The starting design is a 93-residue minibinder that lays its fourth helix across a PadR family transcriptional regulator from Streptosporangium sp. 'caverna'. All structures and effects on binding described here come from computer modelling, and none has been measured.

Target sequence: MVKMTEATYFILVALLQEPLHGYGIIKRAHEQSSGEVRLPVGTLYSALDRLSETGWVKVEREEIVNGRPRRYYRITDEGVTAVRAEAVRLQRAAFLVIRQIAVMGA

Starting design: SEKELREDILKVLKEANEEGELELSEEEFEYEEEGGSGEEGLAMNVFMAIKKGDADALMAIAKKAKMSDKTFEKIEVLWDAYEDEMAKIKKNQ

Computed backbone of the complex, before any changes:
């Protein structure tokens, strides 16, 4: 099973509900990680390149907004499958520790 | 903040220059930095265009510096973040 970086995970999660442009991804990743994931712009675009190469993200559309070009990214069906698998892996890992701590508290 | 925006722009432009994603020019820009590197002069001009909200100026700067589409997109993200910060400050005043 391929292990996802934290940045990659939160980029994909940010895109689950709707396509977003670059700043929208940064903002949502920060919000959904409770402030722990702060994506520098270079890190974001390096990750988007990798995610496009794997087929997990695609450019949804390009448009002009207030005179400025804007590119929107979307998660693909393959990306949804990947982030779901990672979420399951993380849930299992967390449960293992929580269960062991509960046993110790007896 | 304006300081964070200037620093972030400079970082993007330095990295882009190292990767061949832009060309520094001896051609004059509207704003010049004394004693600074070519990246610093370009960053000041990008910063001033963003501060003014002048998309045409920013596009002209990007074209003159031959910024790649990716470098320009990174600058756009910084612009969006700055506008969001400024809107929040004005709302709280």

Near the middle of this helix, the binder's V77 rests against the target's G22, Y23, V41 and Y45, with the binder's K74 and A81 covering parts of the same surface. Much of the surrounding interface is charged. The binder's E73, E76, D80, E83 and D84 face a basic stretch of the target made of R68, R70, R71 and K27, while the binder's K70 pairs with the target's D49.

The first step combines V77→D and W79→F, and predicted binding is greatly reduced. Valine had filled the central site, and tryptophan had lain against the target's R68. The variant cannot be placed reliably on the target, so its contacts are unknown. Burying a carboxylate can be costly, and phenylalanine offers less surface than tryptophan, but this step cannot separate the effects.

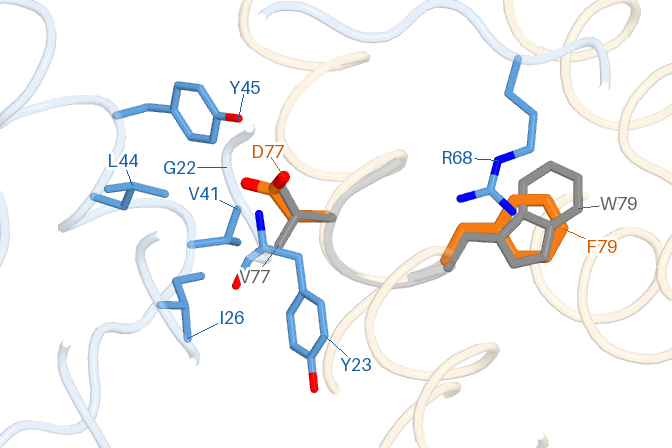
V77→D and W79→F, overlaid on the earlier pose near the target's Y23, V41, Y45 and R68, with old side chains gray, new ones orange and target residues blue. In every panel, a dashed line is a polar contact in that particular model; only those that persist from model to model count as bonds in the text.

With E76→K, the design ranks far lower. The glutamate had lain along the target's R68 and formed a salt bridge with it. Lysine puts a long, positive side chain beside that arginine, which may explain why no dependable binding mode emerges.

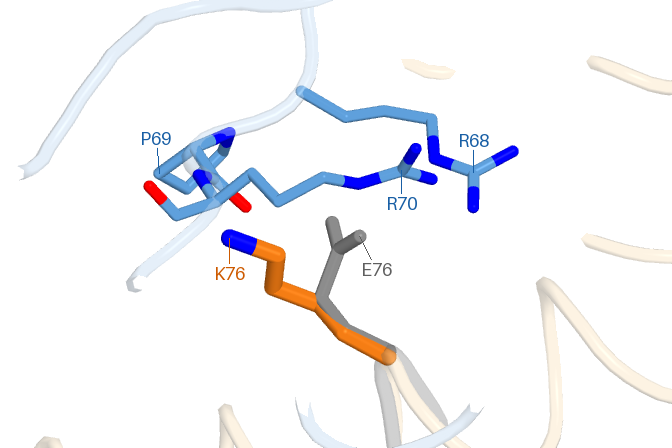
E76→K, overlaid on the earlier pose beside the target's R68, P69 and R70.

At the same position, E76→F also brings a large reduction in predicted binding. The placement is again uncertain. Phenylalanine carries no charge to repel R68, so the loss could reflect the missing polar group or the bulk of the ring.

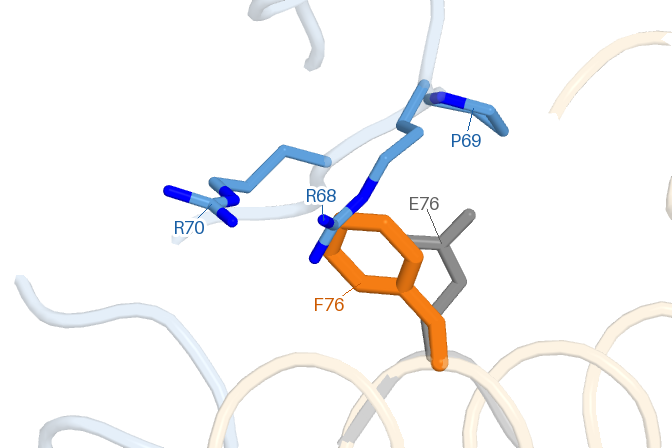
E76→F, overlaid on the earlier pose next to the target's R68, P69 and R70.

V77→L ranks far below the starting design, which remains the best design so far. Leucine keeps valine's hydrophobic character but reaches further, and the model finds no convincing arrangement for the complex. The space between the target's G22, Y23, V41 and Y45 may be too shallow for it.

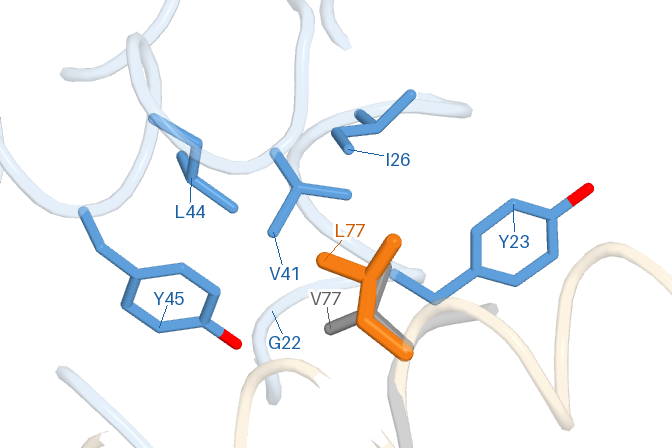
V77→L among the target's G22, Y23, V41 and Y45.

The next mutation is E73→L, and predicted binding is improved. The glutamate had formed hydrogen bonds to the target's Y45 and Y73 and a salt bridge with its R71. Leucine gives these up while staying against Y45 and R71, and the binder's K70 now also reaches Y45. A tyrosine ring and the aliphatic stem of an arginine can both accommodate a nonpolar neighbour, so covering them may be worth more than the lost polar bonds. L73 is carried forward.

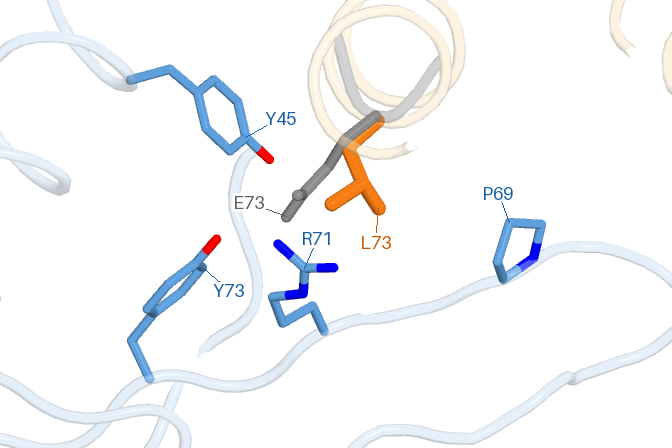
E73→L with the target's Y45, P69, R71 and Y73.

Adding E76→N to that design makes it rank higher again. The salt bridge to the target's R68 goes, and the shorter asparagine settles against P69. The binder's L73 shifts from the target's Y45 to P69, and its L78 meets V41, although its D69 loses a salt bridge to R71. A negative charge at position 76 is thus dispensable, at least with L73 present. Taken with the lysine and phenylalanine results, this suggests a preference for a compact polar residue. N76 is kept.

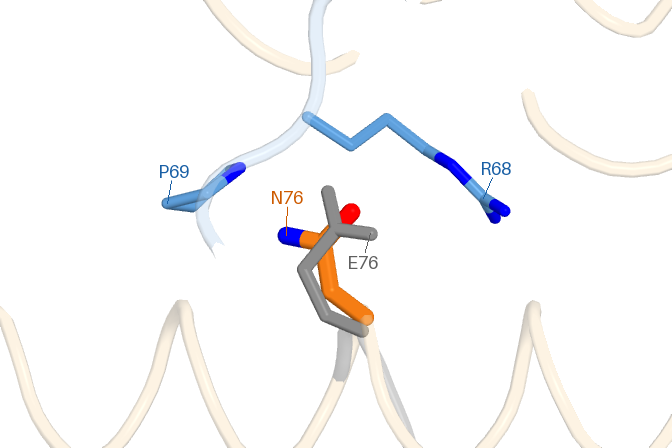
E76→N beside the target's R68 and P69.

K88→E leaves predicted binding essentially unchanged. In the starting design this lysine lay near the like charge of the target's K27, but in the best design so far it has no persistent contact with the target. The glutamate finds none either, and it is not retained.

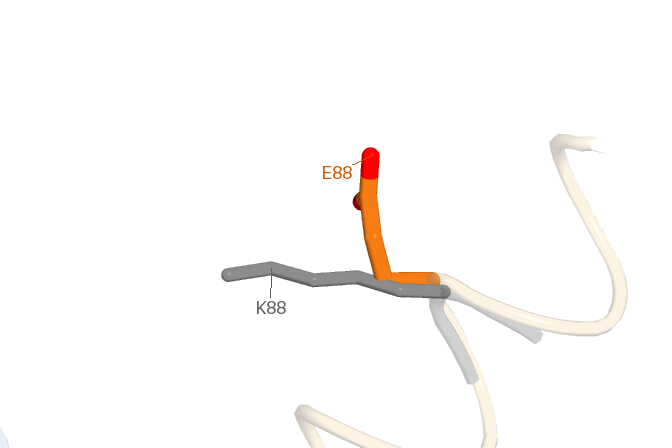
K88→E, with no target residue near enough to be drawn.

When A81→V and D84→Y are made together, the design ranks much lower. Both positions touch the target's Y23 before and after, but tyrosine fails to replace the aspartate's hydrogen bond to Y23 and its salt bridge with K27. That loss is a plausible cause, as is crowding by the larger valine, and neither mutation is tested alone.

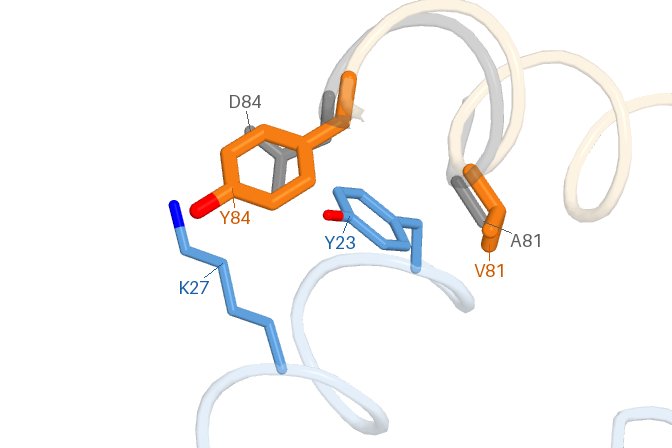
A81→V and D84→Y near the target's Y23 and K27.

Predicted binding is sharply reduced by D80→Y. The aspartate had touched the target's Y23 and formed salt bridges with R68 and R70. Tyrosine spreads over H21, Y23 and R68 and hydrogen-bonds to R70, while the binder's M59 replaces its A55 against the target's G67. The broader contact apparently cannot make up for a negative charge between the arginines.

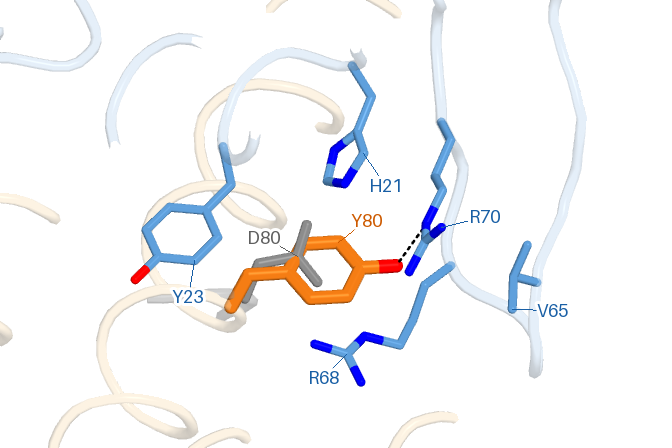
D80→Y among the target's H21, Y23, R68 and R70.

The following step pairs E83→D with D84→P, and the result ranks far lower. No trustworthy complex is modelled. Shortening residue 83 may pull its carboxylate away from the target's R68. Proline removes the side chain that bonded to the target's Y23 and K27 and, lacking an amide hydrogen, tends to disrupt a helix. Either mutation could be responsible.

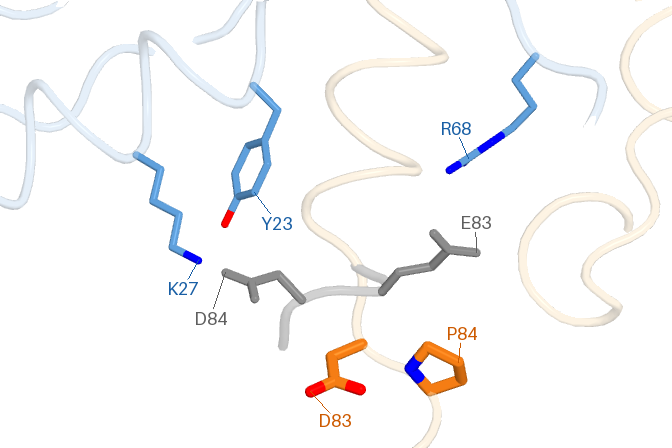
E83→D and D84→P, overlaid on the earlier pose near the target's Y23, K27 and R68.

After F72→K, predicted binding is about the same. Phenylalanine had rested on the target's P69, whereas lysine makes no lasting contact. Meanwhile the binder's N76 gains a hydrogen bond to the backbone of P69, and its L73 regains the target's Y45. These adjustments may offset the loss, or the ring may contribute little. F72 stays in the best design so far.

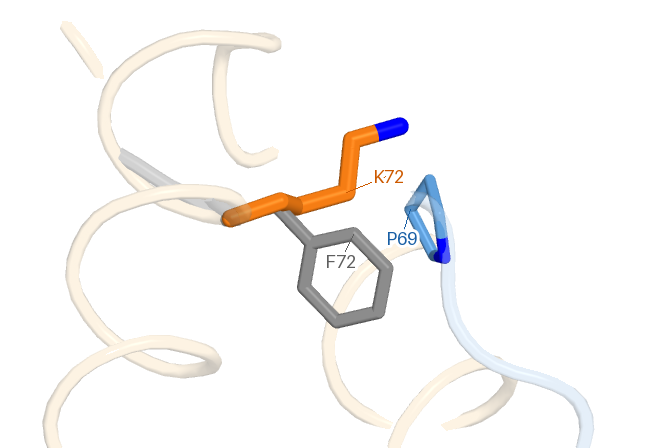
F72→K next to the target's P69.

The variant carrying K74→R ranks far lower. Arginine keeps the positive charge and lies against the target's V41 and Y45 just as lysine did, so its own contacts do not explain the result. Further along, however, the binder's L73 and N76 both lose touch with the target's P69. The broader guanidinium group may nudge the helix out of position.

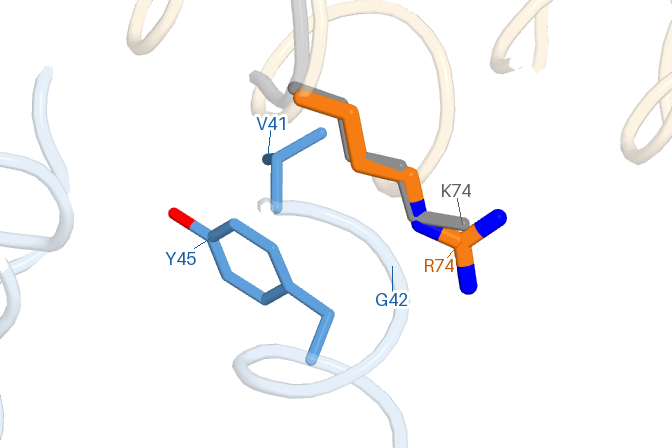
K74→R with the target's V41, G42 and Y45.

Introducing L73→K and E83→K together reduces predicted binding greatly and leaves the binder without a well-defined position. Leucine had covered the target's P69 and R71, and glutamate had paired with its R68. Each lysine brings positive charge toward an arginine, so repulsion is a reasonable inference, though its share at each position is unknown.

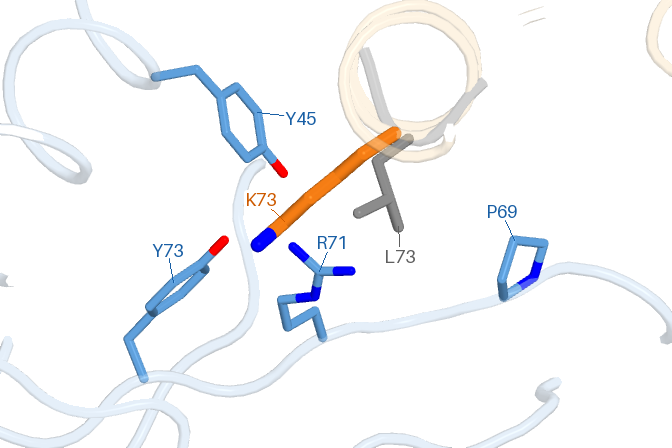
L73→K, overlaid on the earlier pose among the target's Y45, P69, R71 and Y73.

For D80→Q, the ranking is again much lower. Glutamine can form hydrogen bonds, but it is longer than aspartate and cannot supply the salt bridges to the target's R68 and R70. Its contacts cannot be read from so uncertain a complex. Since tyrosine also fares poorly here, the short acidic side chain itself appears to matter.

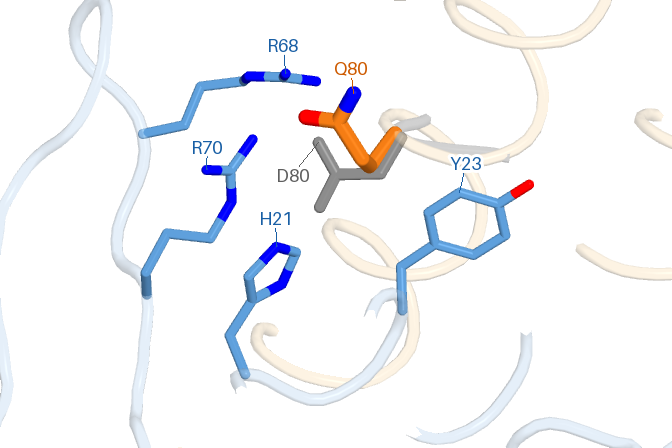
D80→Q, overlaid on the earlier pose near the target's H21, Y23, R68 and R70.

V77→K causes a large drop in predicted binding, and no reliable placement is found. Lysine would have to fit a long chain and a charged tip where valine sat among the target's G22, Y23, V41 and Y45. As with leucine, limited room is a likely obstacle.

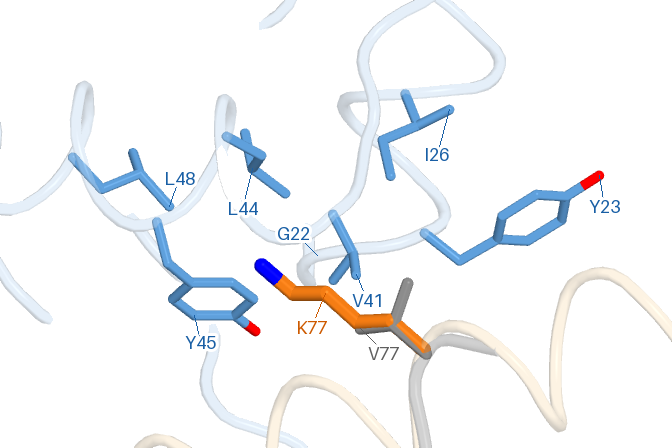
V77→K, overlaid on the earlier pose among the target's G22, Y23, V41 and Y45.

Next, F72→Y is combined with V77→D, and the design ranks higher. Tyrosine lies against the target's P69 as phenylalanine did. Aspartate loses valine's contact with V41 but stays against G22, Y23 and Y45, adding hydrogen bonds to the backbone of Y23 and to Y45. Elsewhere the binder's A55 meets the target's R68, its L73 reaches R70, and its D80 hydrogen-bonds to H21.

Aspartate is close to valine in size, and these polar partners could compensate for burying its charge. Neither mutation can be credited alone, however, and aspartate was also part of the first step's large loss, in a different sequence context. Y72 and D77 both enter the best design so far.

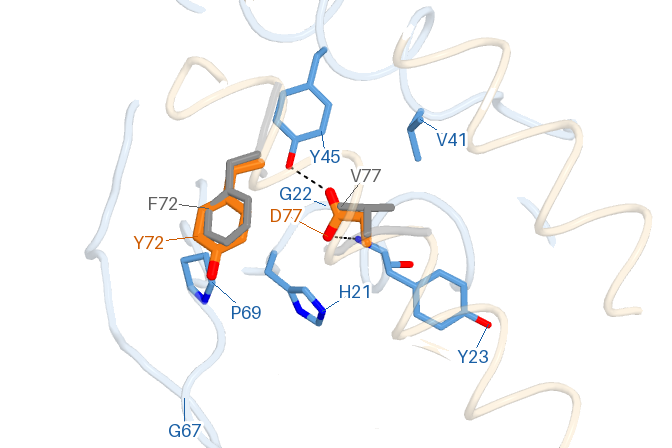
F72→Y and V77→D with the target's G22, Y23, V41, Y45 and P69.

On this background, W79→F has no appreciable effect on predicted binding. The smaller ring still lies against the target's R68, while the binder's N76 slips off the target's P69 and its K88 comes near K27. This variant contains both mutations of the first step, so the earlier loss seems to depend on positions 72, 73 or 76, which have since changed. W79 is retained.

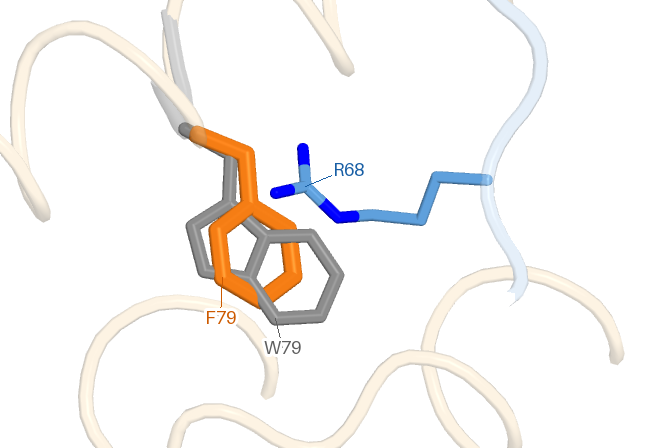
W79→F beside the target's R68.

A55→L, in the binder's third helix, ranks about level with the best design so far. Alanine touched the target's R68, and leucine extends that contact to G67 in the adjoining loop. The binder's D77 gains the target's V41, but its N76 loses P69. The added bulk brings no evident net benefit, and A55 stays.

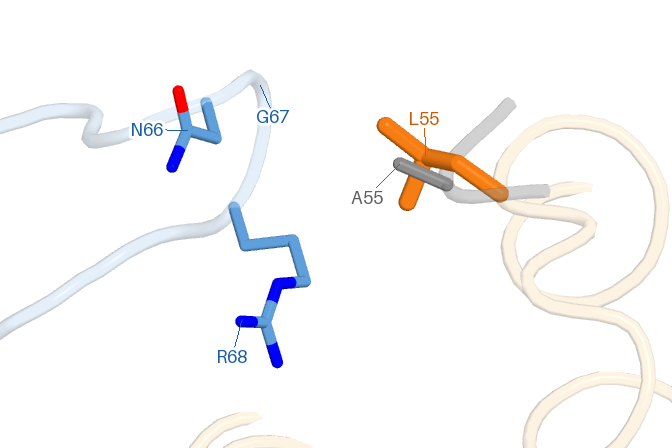
A55→L near the target's N66, G67 and R68.

With D77→L, predicted binding is strongly reduced. Leucine touches more of the target, reaching I26 and V41 as well as G22, Y23 and Y45, but it cannot form the aspartate's hydrogen bonds. The binder's A55, K70 and L73 also lose contact with the target's R68, Y45 and R70, respectively. Leucine fares poorly in place of either valine or aspartate, which suggests that its length holds the helix away from its preferred seat.

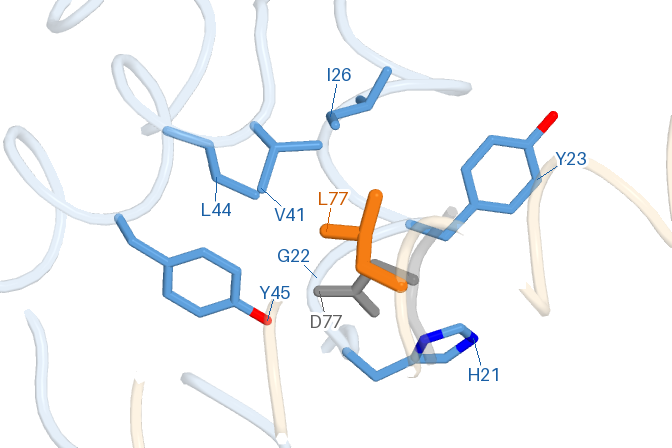
D77→L among the target's G22, Y23, I26, V41 and Y45.

The best design overall therefore carries F72→Y, E73→L, E76→N and V77→D. It ranks far higher than the starting design, and its interface is modelled with confidence.

Final design: SEKELREDILKVLKEANEEGELELSEEEFEYEEEGGSGEEGLAMNVFMAIKKGDADALMAIAKKAKMSDKTYLKINDLWDAYEDEMAKIKKNQ

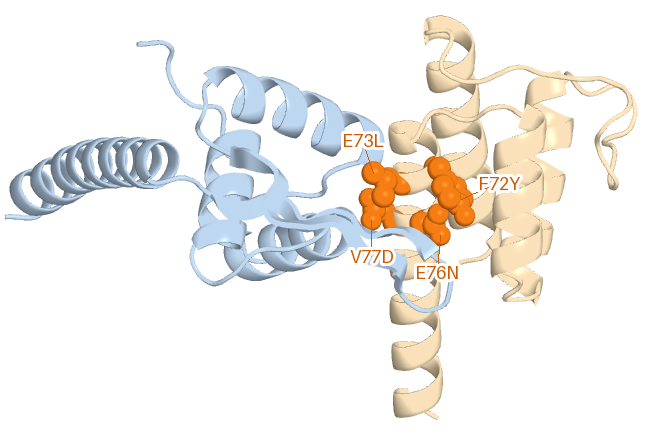
The whole final complex, with the target pale blue, the binder pale orange and the side chains that differ from the start as orange spheres.

For this target, the predictions favor a helix with a short side chain at position 77, against the target's G22, Y23 and Y45. Valine serves, and aspartate adds hydrogen bonds when accompanied by Y72, L73 and N76. Beside the target's P69, R71 and R68, they favor nonpolar leucine at 73 and compact, polar asparagine at 76, with lysine at 74 lying across the target's V41 and Y45. Further along the helix, they favor aspartate at 80, between the target's R68 and R70. They also support keeping the acids at 83 and 84 opposite the target's R68 and K27, although those were changed only alongside other mutations.

Binder positions 55, 72, 79 and 88 tolerate the substitutions tried. The predictions disfavor longer side chains at 77, arginine at 74, a bulky ring at 76, loss of the charge at 80, and lysines aimed at the target's arginines. At positions 77 and 80 especially, they favor a short side chain with suitable polar partners over a larger one that touches more of the target.